# Designing a minibinder for a glyoxalase family protein

The target is a glyoxalase family protein from Pseudoleptotrichia goodfellowii.

Target sequence: MKIKSVAIGIPVNNLEKSAKWYKDIFEPEEESVPSVDSPIIEYKTGPVWIQLFEGKTEDSDNIVNFEVENLEKEYNRLKEMSVINDEEITDIPDVIKYLEFKDPDGNKLTFVEIYSEAELKSK

Starting minibinder: SLSRRLRALLALLRAFLERGIDLNKPFEVEFSFEDDDEPYVVTIVFPKGMTVEEVLEQAKEILEAIEEAQ

Co-folded model of the target and the binder:
Amino acid sequence: MKIKSVAIGIPVNNLEKSAKWYKDIFEPEEESVPSVDSPIIEYKTGPVWIQLFEGKTEDSDNIVNFEVENLEKEYNRLKEMSVINDEEITDIPDVIKYLEFKDPDGNKLTFVEIYSEAELKSK
Amino acid sequence: SLSRRLRALLALLRAFLERGIDLNKPFEVEFSFEDDDEPYVVTIVFPKGMTVEEVLEQAKEILEAIEEAQ
Repeated sequence: MKIKSVAIGIPVNNLEKSAKWYKDIFEPEEESVPSVDSPIIEYKTGPVWIQLFEGKTEDSDNIVNFEVENLEKEYNRLKEMSVINDEEITDIPDVIKYLEFKDPDGNKLTFVEIYSEAELKSK
Repeated sequence: SLSRRLRALLALLRAFLERGIDLNKPFEVEFSFEDDDEPYVVTIVFPKGMTVEEVLEQAKEILEAIEEAQ
């Protein structure tokens, strides 16, 4: 079996509002909307699609992690955009760095950067 | 590289558990990444009532099985 693509579904309370937020944050490569009144918007971001759909977003325990190439760059960008305020990068030395934040509906998102072999050798 | 990634994912999960995930209700954690230009997502679902160490051990077993299957 060969899987050609993957989509991650994220429930949101207001599709139009969340679509703008996700577009601004993830700067997607592609957007897919099945129809004008579609209850779904999909954004291609790196290797995956983010599928936004209107649905219940009660106290969600679902945590979605995205590996990025440069976490400090994304941190600075999110701070400039006021997406984060008191959130800081957490560094687990020689293992992983991560930044937790939330979308407008409280869905937990995490950007992560895993230490490369080159980074480990330079230390 | 998957073994290093496995350790990183487990460390991240431990950090989430220590920051107060409610273990008295079910939860799931999703990881998205790319390996050799192939996208994949790992989703791990945990029933309620597990201890931190039970969650970590189950996550380790799942991720090791995925690594071995590749």

All structures and binding outcomes here come from prediction, and none has been measured.

## The binder's first helix and second strand

When A8H is introduced into the starting design, predicted binding is weakened. The swap puts a bulky, polar ring in place of a methyl group on the binder's first helix. Neither version settles into a reliable position on the target, so there are no contacts to explain the difference. The starting design remains the current lead.

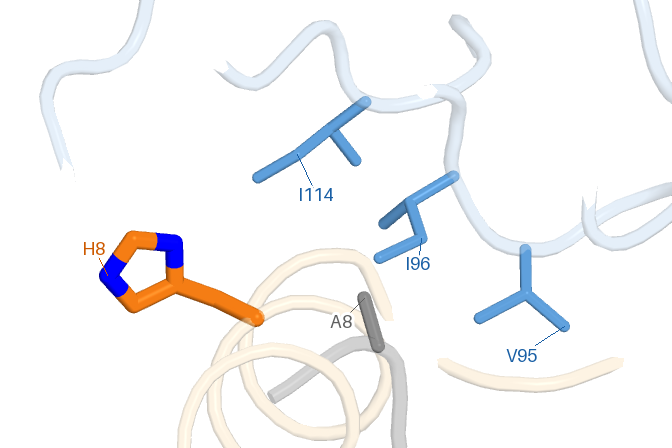
A8H is shown near target V95, I96 and I114, with the old side chain in gray, the new one in orange and target residues in blue. These views use one predicted model apiece and draw its polar contacts as dashes; the text counts only contacts that most of the models share.

The Y40F variant, set against the current lead, is predicted to be a stronger binder, and it takes over. Removing this hydroxyl from the binder's second strand gives a design that can be placed on the target, yet F40 makes no consistent contact with it. Any benefit may be indirect.

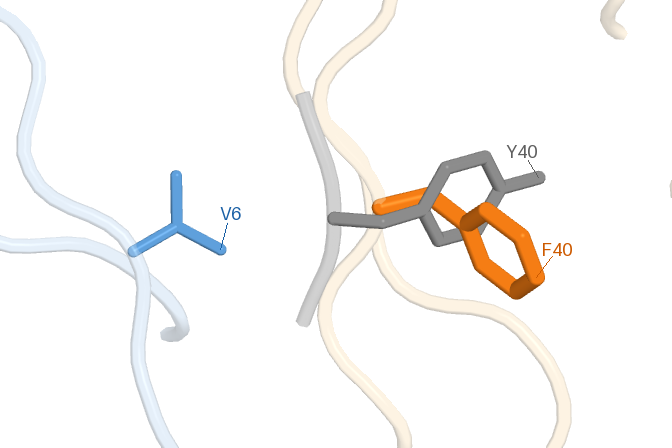
Y40F is shown with target V6.

The R5Y variant looks like a much worse binder than the current lead in the prediction. On the binder's helix, R5 forms a salt bridge with target E67 and rests against target I114. With tyrosine, the model no longer finds a dependable binding position. Arginine offers both a positive tip and a long aliphatic stem, and losing that combination probably removes an anchor. R5 stays.

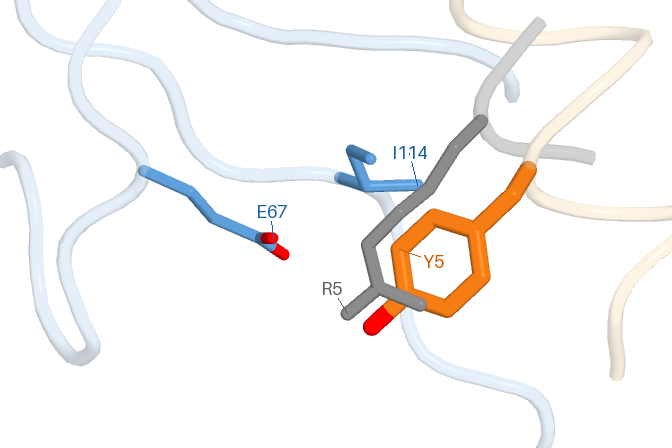
R5Y is shown with target E67 and I114.

## The paired strand and its neighbors

With E28R in the current lead, predicted binding improves, and the swap is kept. The binder's first strand pairs with a target strand, and E28 lies against target N62 while its backbone hydrogen bonds to target I63. R28 retains that bond, adds backbone pairing with target D61, and hydrogen bonds to target N62 and the backbone of target G9. A long hydrogen bond donor seems to suit this spot. Elsewhere, binder K25 meets target S60, and binder E38 meets target K2.

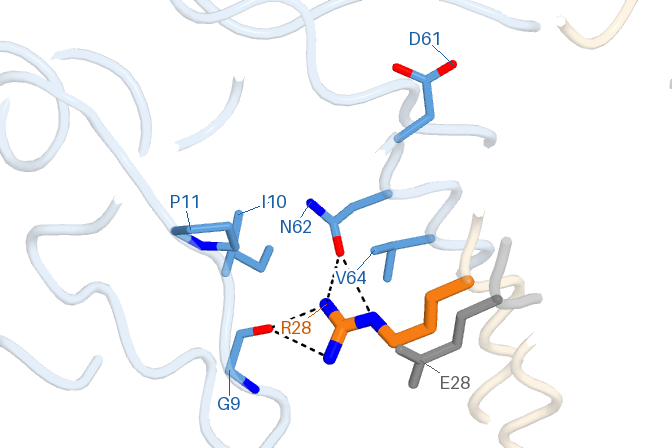
E28R is shown with target G9, I10, P11, D61, N62 and V64.

The variant combining E30V and P39L is a stronger binder in the model and becomes the current lead. On the first strand, V30 keeps the glutamate's backbone bonds to target I63 and N65 and its contact with target I8, and it also reaches target V64. On the second strand, P39 touches target S5, V6 and P47, whereas L39 touches V6, P47 and V48.

Both swaps plausibly fit this hydrophobic patch better, though neither can be credited alone. Binder K25 also gains a hydrogen bond to the backbone of target E58, while binder S32 loses one to the backbone of target N65, and binder E38 leaves target K2.

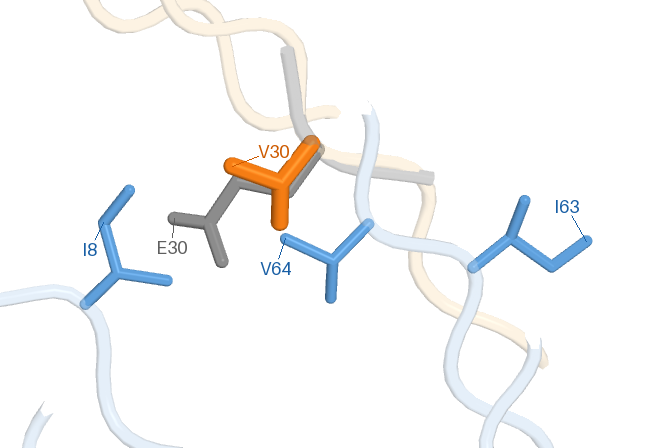
E30V is shown with target I8, I63 and V64.

The A15S, R19K and V41K variant looks neither better nor worse than the current lead in predicted binding, and is not carried forward. On the helix, S15 adds a hydrogen bond to target Y98, which alanine only touches. K19 preserves the salt bridge to target E100 and adds hydrogen bonds to target T90 and Y98. On the second strand, K41 still lies against target V6 and I8, and now bonds to the backbone of target A7.

However, binder S32 loses its backbone pairing with target N65 and E67, and binder F33 leaves E67. The new polar contacts may simply be offset by a looser strand.

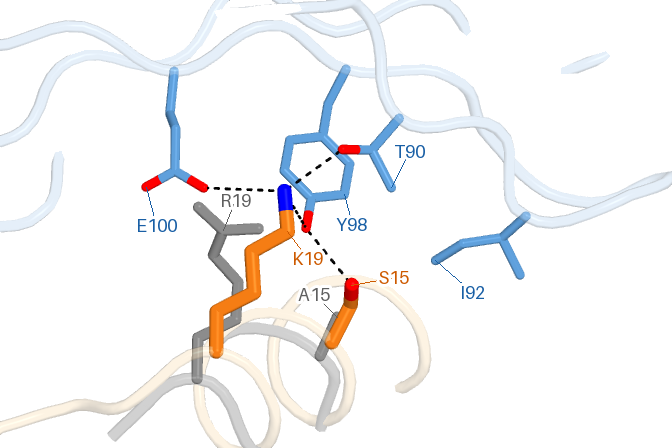
R19K and A15S are shown with target T90, I92, Y98 and E100.

When F27A and F33Y go in together, predicted binding is greatly weakened, so both are dropped. These first-strand phenylalanines rest against target D61 and E67 respectively, and their replacements only graze those residues. Binder S32 also loses pairing with E67, binder K25 loses its bond to target E58, and binder F16 leaves target Y98. The rings may help seat the two ends of the strand, but the damage cannot be assigned to either swap.

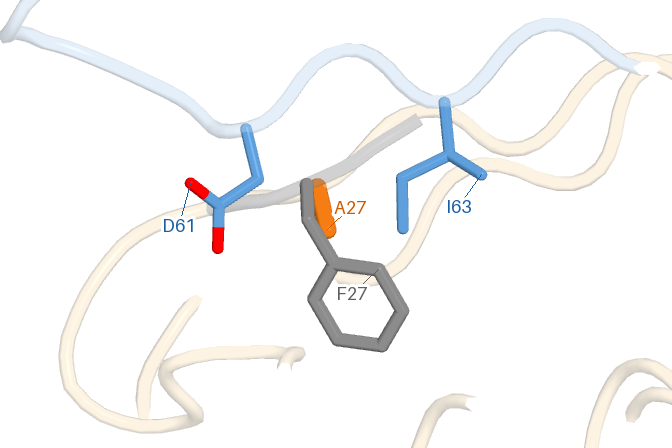
F27A is shown with target D61 and I63.

The R28E variant, set against the current lead, is a far weaker binder in the prediction. Going back to glutamate preserves backbone pairing with target D61 and I63 but loses the hydrogen bonds to target G9 and N62. That points to the arginine side chain itself as important, since a carboxylate cannot donate to a backbone carbonyl. R28 stays.

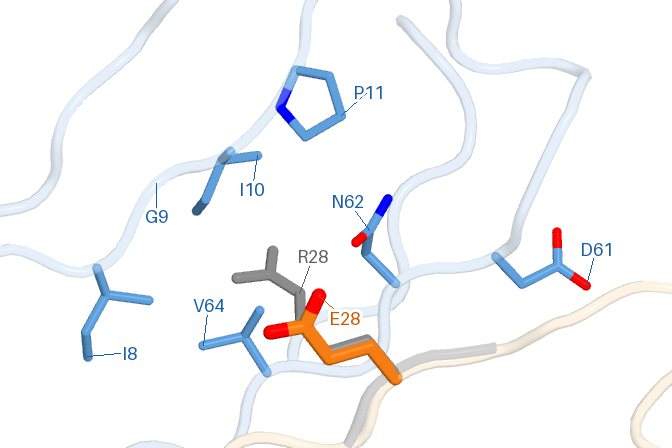
R28E is shown with target I8, G9, I10, P11, D61, N62 and V64.

The R28K variant looks like a worse binder in the model and is also set aside. Lysine keeps the positive charge, the pairing and the bond to target G9, but misses target N62. Binder K25 loses its bond to target E58 too. The penalty is smaller than with glutamate, suggesting that lysine does part of the job, while arginine's broader guanidinium group can serve both partners.

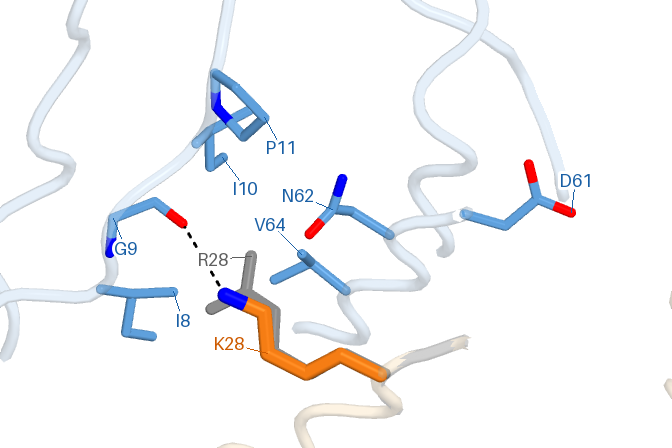
R28K is shown with target I8, G9, I10, P11, D61, N62 and V64.

When S32A, F40Y and V45P are introduced, predicted binding improves, and all three are carried forward. On the first strand, A32 keeps serine's backbone pairing with target N65 and E67 and adds a nonpolar contact with target F66. Second-strand positions 40 and 45 have no persistent target contact before or after. Binder A8 gains contact with target V95, while binder E34 leaves target P47.

A32 offers the most visible explanation, but its effect is not isolated. The return of tyrosine at 40 does show that phenylalanine is not essential there in this background.

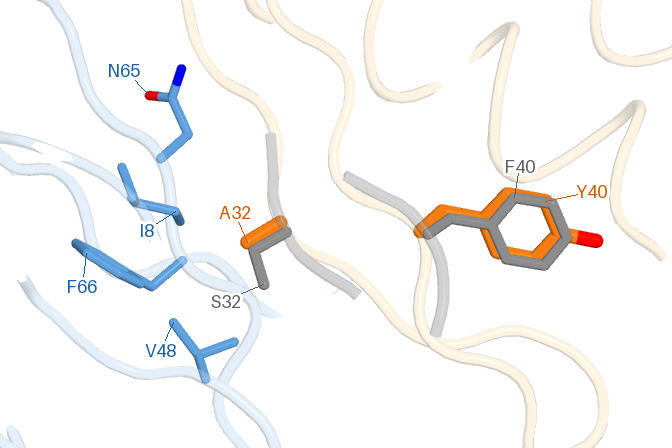
S32A and F40Y are shown with target I8, V48, N65 and F66.

## The helix face near target E100

The F16K variant is predicted to be a stronger binder and becomes the current lead. Binder F16 spreads across target I63, N65, Y98, E100, K108 and T110, a largely polar surface. K16 still lies against I63 and T110, but forms a salt bridge with E100 and a hydrogen bond to T110. Binder R19 gives up its own bridge to E100, and binder A15 gains contact with Y98. Matching the polar groups here appears to be worth more than covering them with a ring.

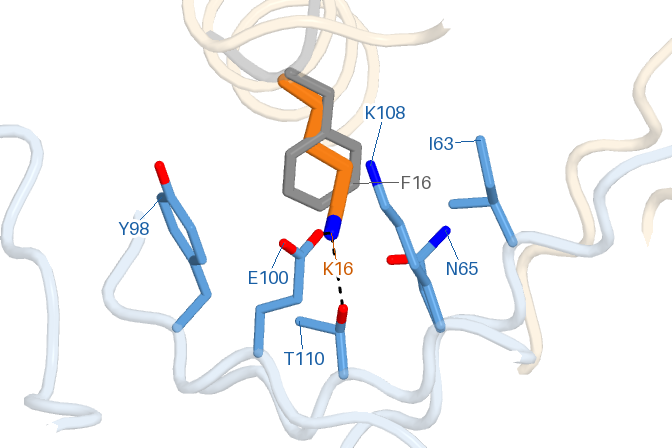
F16K is shown with target I63, N65, Y98, E100, K108 and T110.

## Along the binder's first strand

The R28D, V30I and V41A variant looks like a far worse binder than the current lead in the prediction, and is dropped. D28 stays beside target N62 but loses the bond to target G9 and the pairing with target D61. I30 makes the same contacts as valine, while A41 keeps target V6 but no longer reaches target I8. Binder K25 also loses target E58, and binder R4 loses target L120. Given the glutamate result, aspartate at 28 is the main suspect, though the other swaps may contribute.

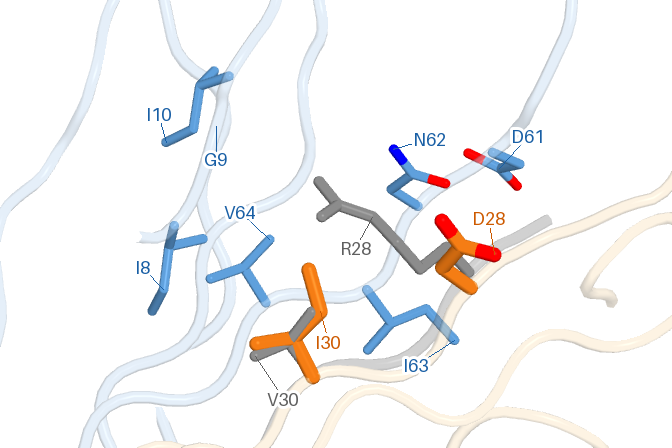
V30I and R28D are shown with target I8, G9, I10, D61, N62, I63 and V64.

With E34Q, predicted binding is essentially unchanged, and the current lead stays. Binder position 34, at the end of the strand, hydrogen bonds to target E67 through its backbone in both versions. That is probably why removing the charge makes little difference.

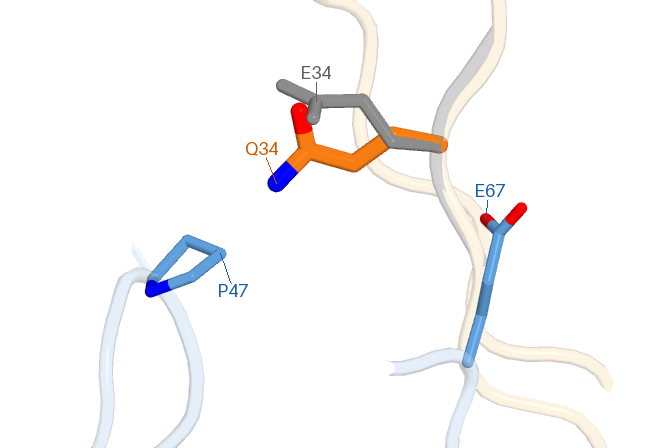
E34Q is shown with target P47 and E67.

The R28F variant, set against the current lead, is a much weaker binder in the model and is not kept. The ring lies against target N62 but cannot donate hydrogen bonds, and both the bond to target G9 and the pairing with target D61 disappear. On the helix, binder R4 loses target E117 and L120, and binder A15 loses target Y98. A new contact between binder V41 and target V48 does not compensate. Bulk alone seems a poor substitute for arginine.

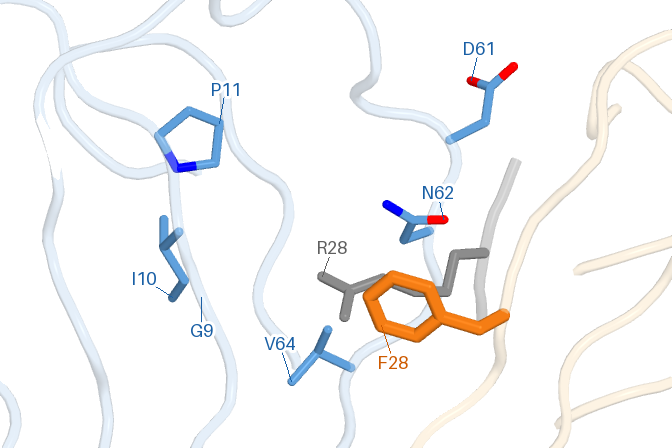
R28F is shown with target G9, I10, P11, D61, N62 and V64.

The E34A variant looks neither better nor worse in predicted binding, so E34 stays. Even with the side chain cut back to a methyl group, the backbone bond to target E67 remains. Together with the glutamine result, this suggests that the side chain contributes little.

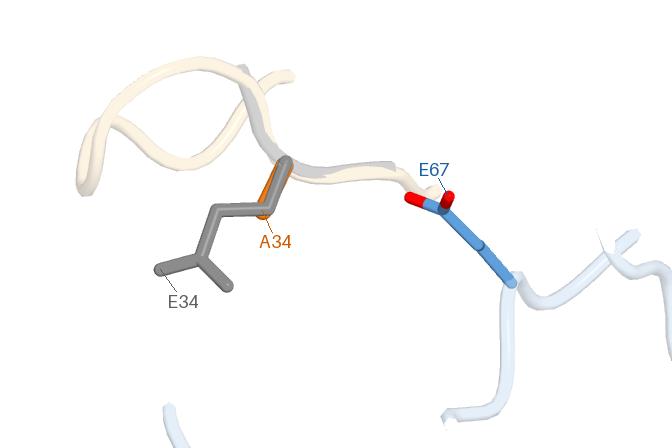
E34A is shown with target E67.

When R19K and V30N are introduced, predicted binding drops sharply, and neither is kept. Binder position 19 only brushes the target with either residue. N30 retains the strand pairing and target V64, and adds hydrogen bonds to target N62 and the backbone of target I63, but loses target I8. On the helix, binder R4 leaves target L120, and binder A8 leaves target V95. A polar amide in a hydrophobic site is the likelier cause, although the swaps are not separated.

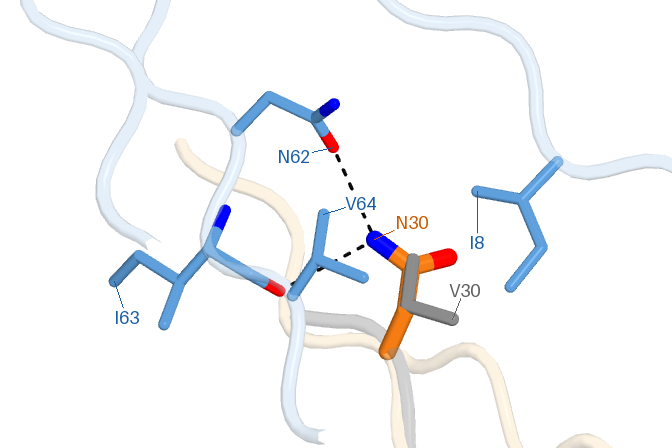
V30N is shown with target I8, N62, I63 and V64.

The V29I variant is predicted to be a weaker binder than the current lead and is dropped. Both residues rest against target I63. Binder F31 gains contact with target E67 and V112, and binder R28 with target N62, but binder R4 loses target L120, and binder A8 loses target V95 and I96. The extra carbon may shift how the helix sits, though the local contact does not explain the result.

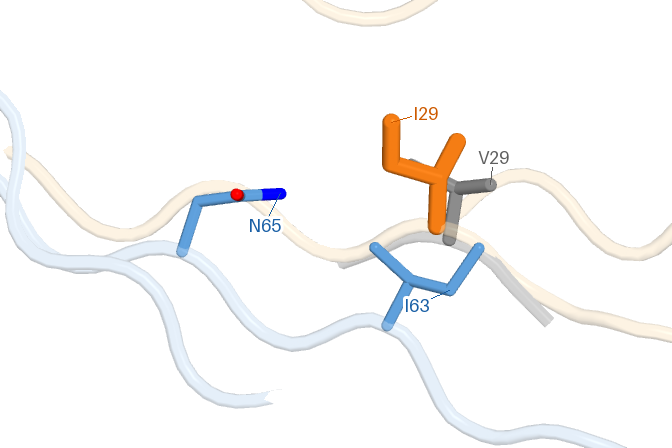
V29I is shown with target I63 and N65.

## What the predictions favor

The best design overall is the lead established by F16K. It differs from the start by F16K, E28R, E30V, S32A, P39L and V45P, has a confidently modeled interface, and is predicted to bind far better.

Final sequence: SLSRRLRALLALLRAKLERGIDLNKPFRVVFAFEDDDELYVVTIPFPKGMTVEEVLEQAKEILEAIEEAQ

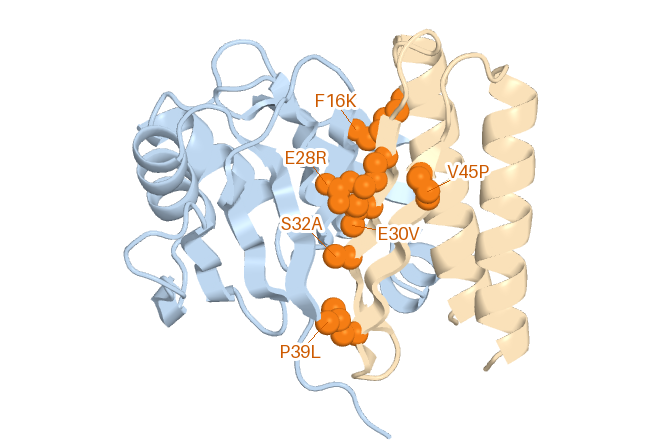
The final complex is shown with the target in pale blue, the binder in pale orange and the side chains that differ from the start as orange spheres.

The predictions favor a binder whose backbone, from position 26 to 34, pairs along target D61, I63, N65 and E67. The best-supported side chain is arginine at binder position 28, donating hydrogen bonds to target G9 and N62. Lysine is a weaker option, and every variant with an acidic or aromatic residue there fares much worse.

Hydrophobic residues suit the neighboring patch, with binder V30 against target I8 and V64, and binder L39 and V41 around target V6. That evidence comes from combined swaps, as does the case for keeping binder F27, A32 and F33. Position 29 prefers valine to isoleucine, while position 34 tolerates glutamate, glutamine or alanine.

On the helix, the models favor positive residues facing the target's acids: binder R5 with E67, K16 with E100 and, though never varied, R4 with E117. Between them, binder A8, L9 and L12 cover the surface around target V95, I96, Y98 and I114. The predictions argue against tyrosine at 5, histidine at 8 and probably a polar residue at 30, and against adding hydrogen bonds at the expense of strand pairing or hydrophobic contact.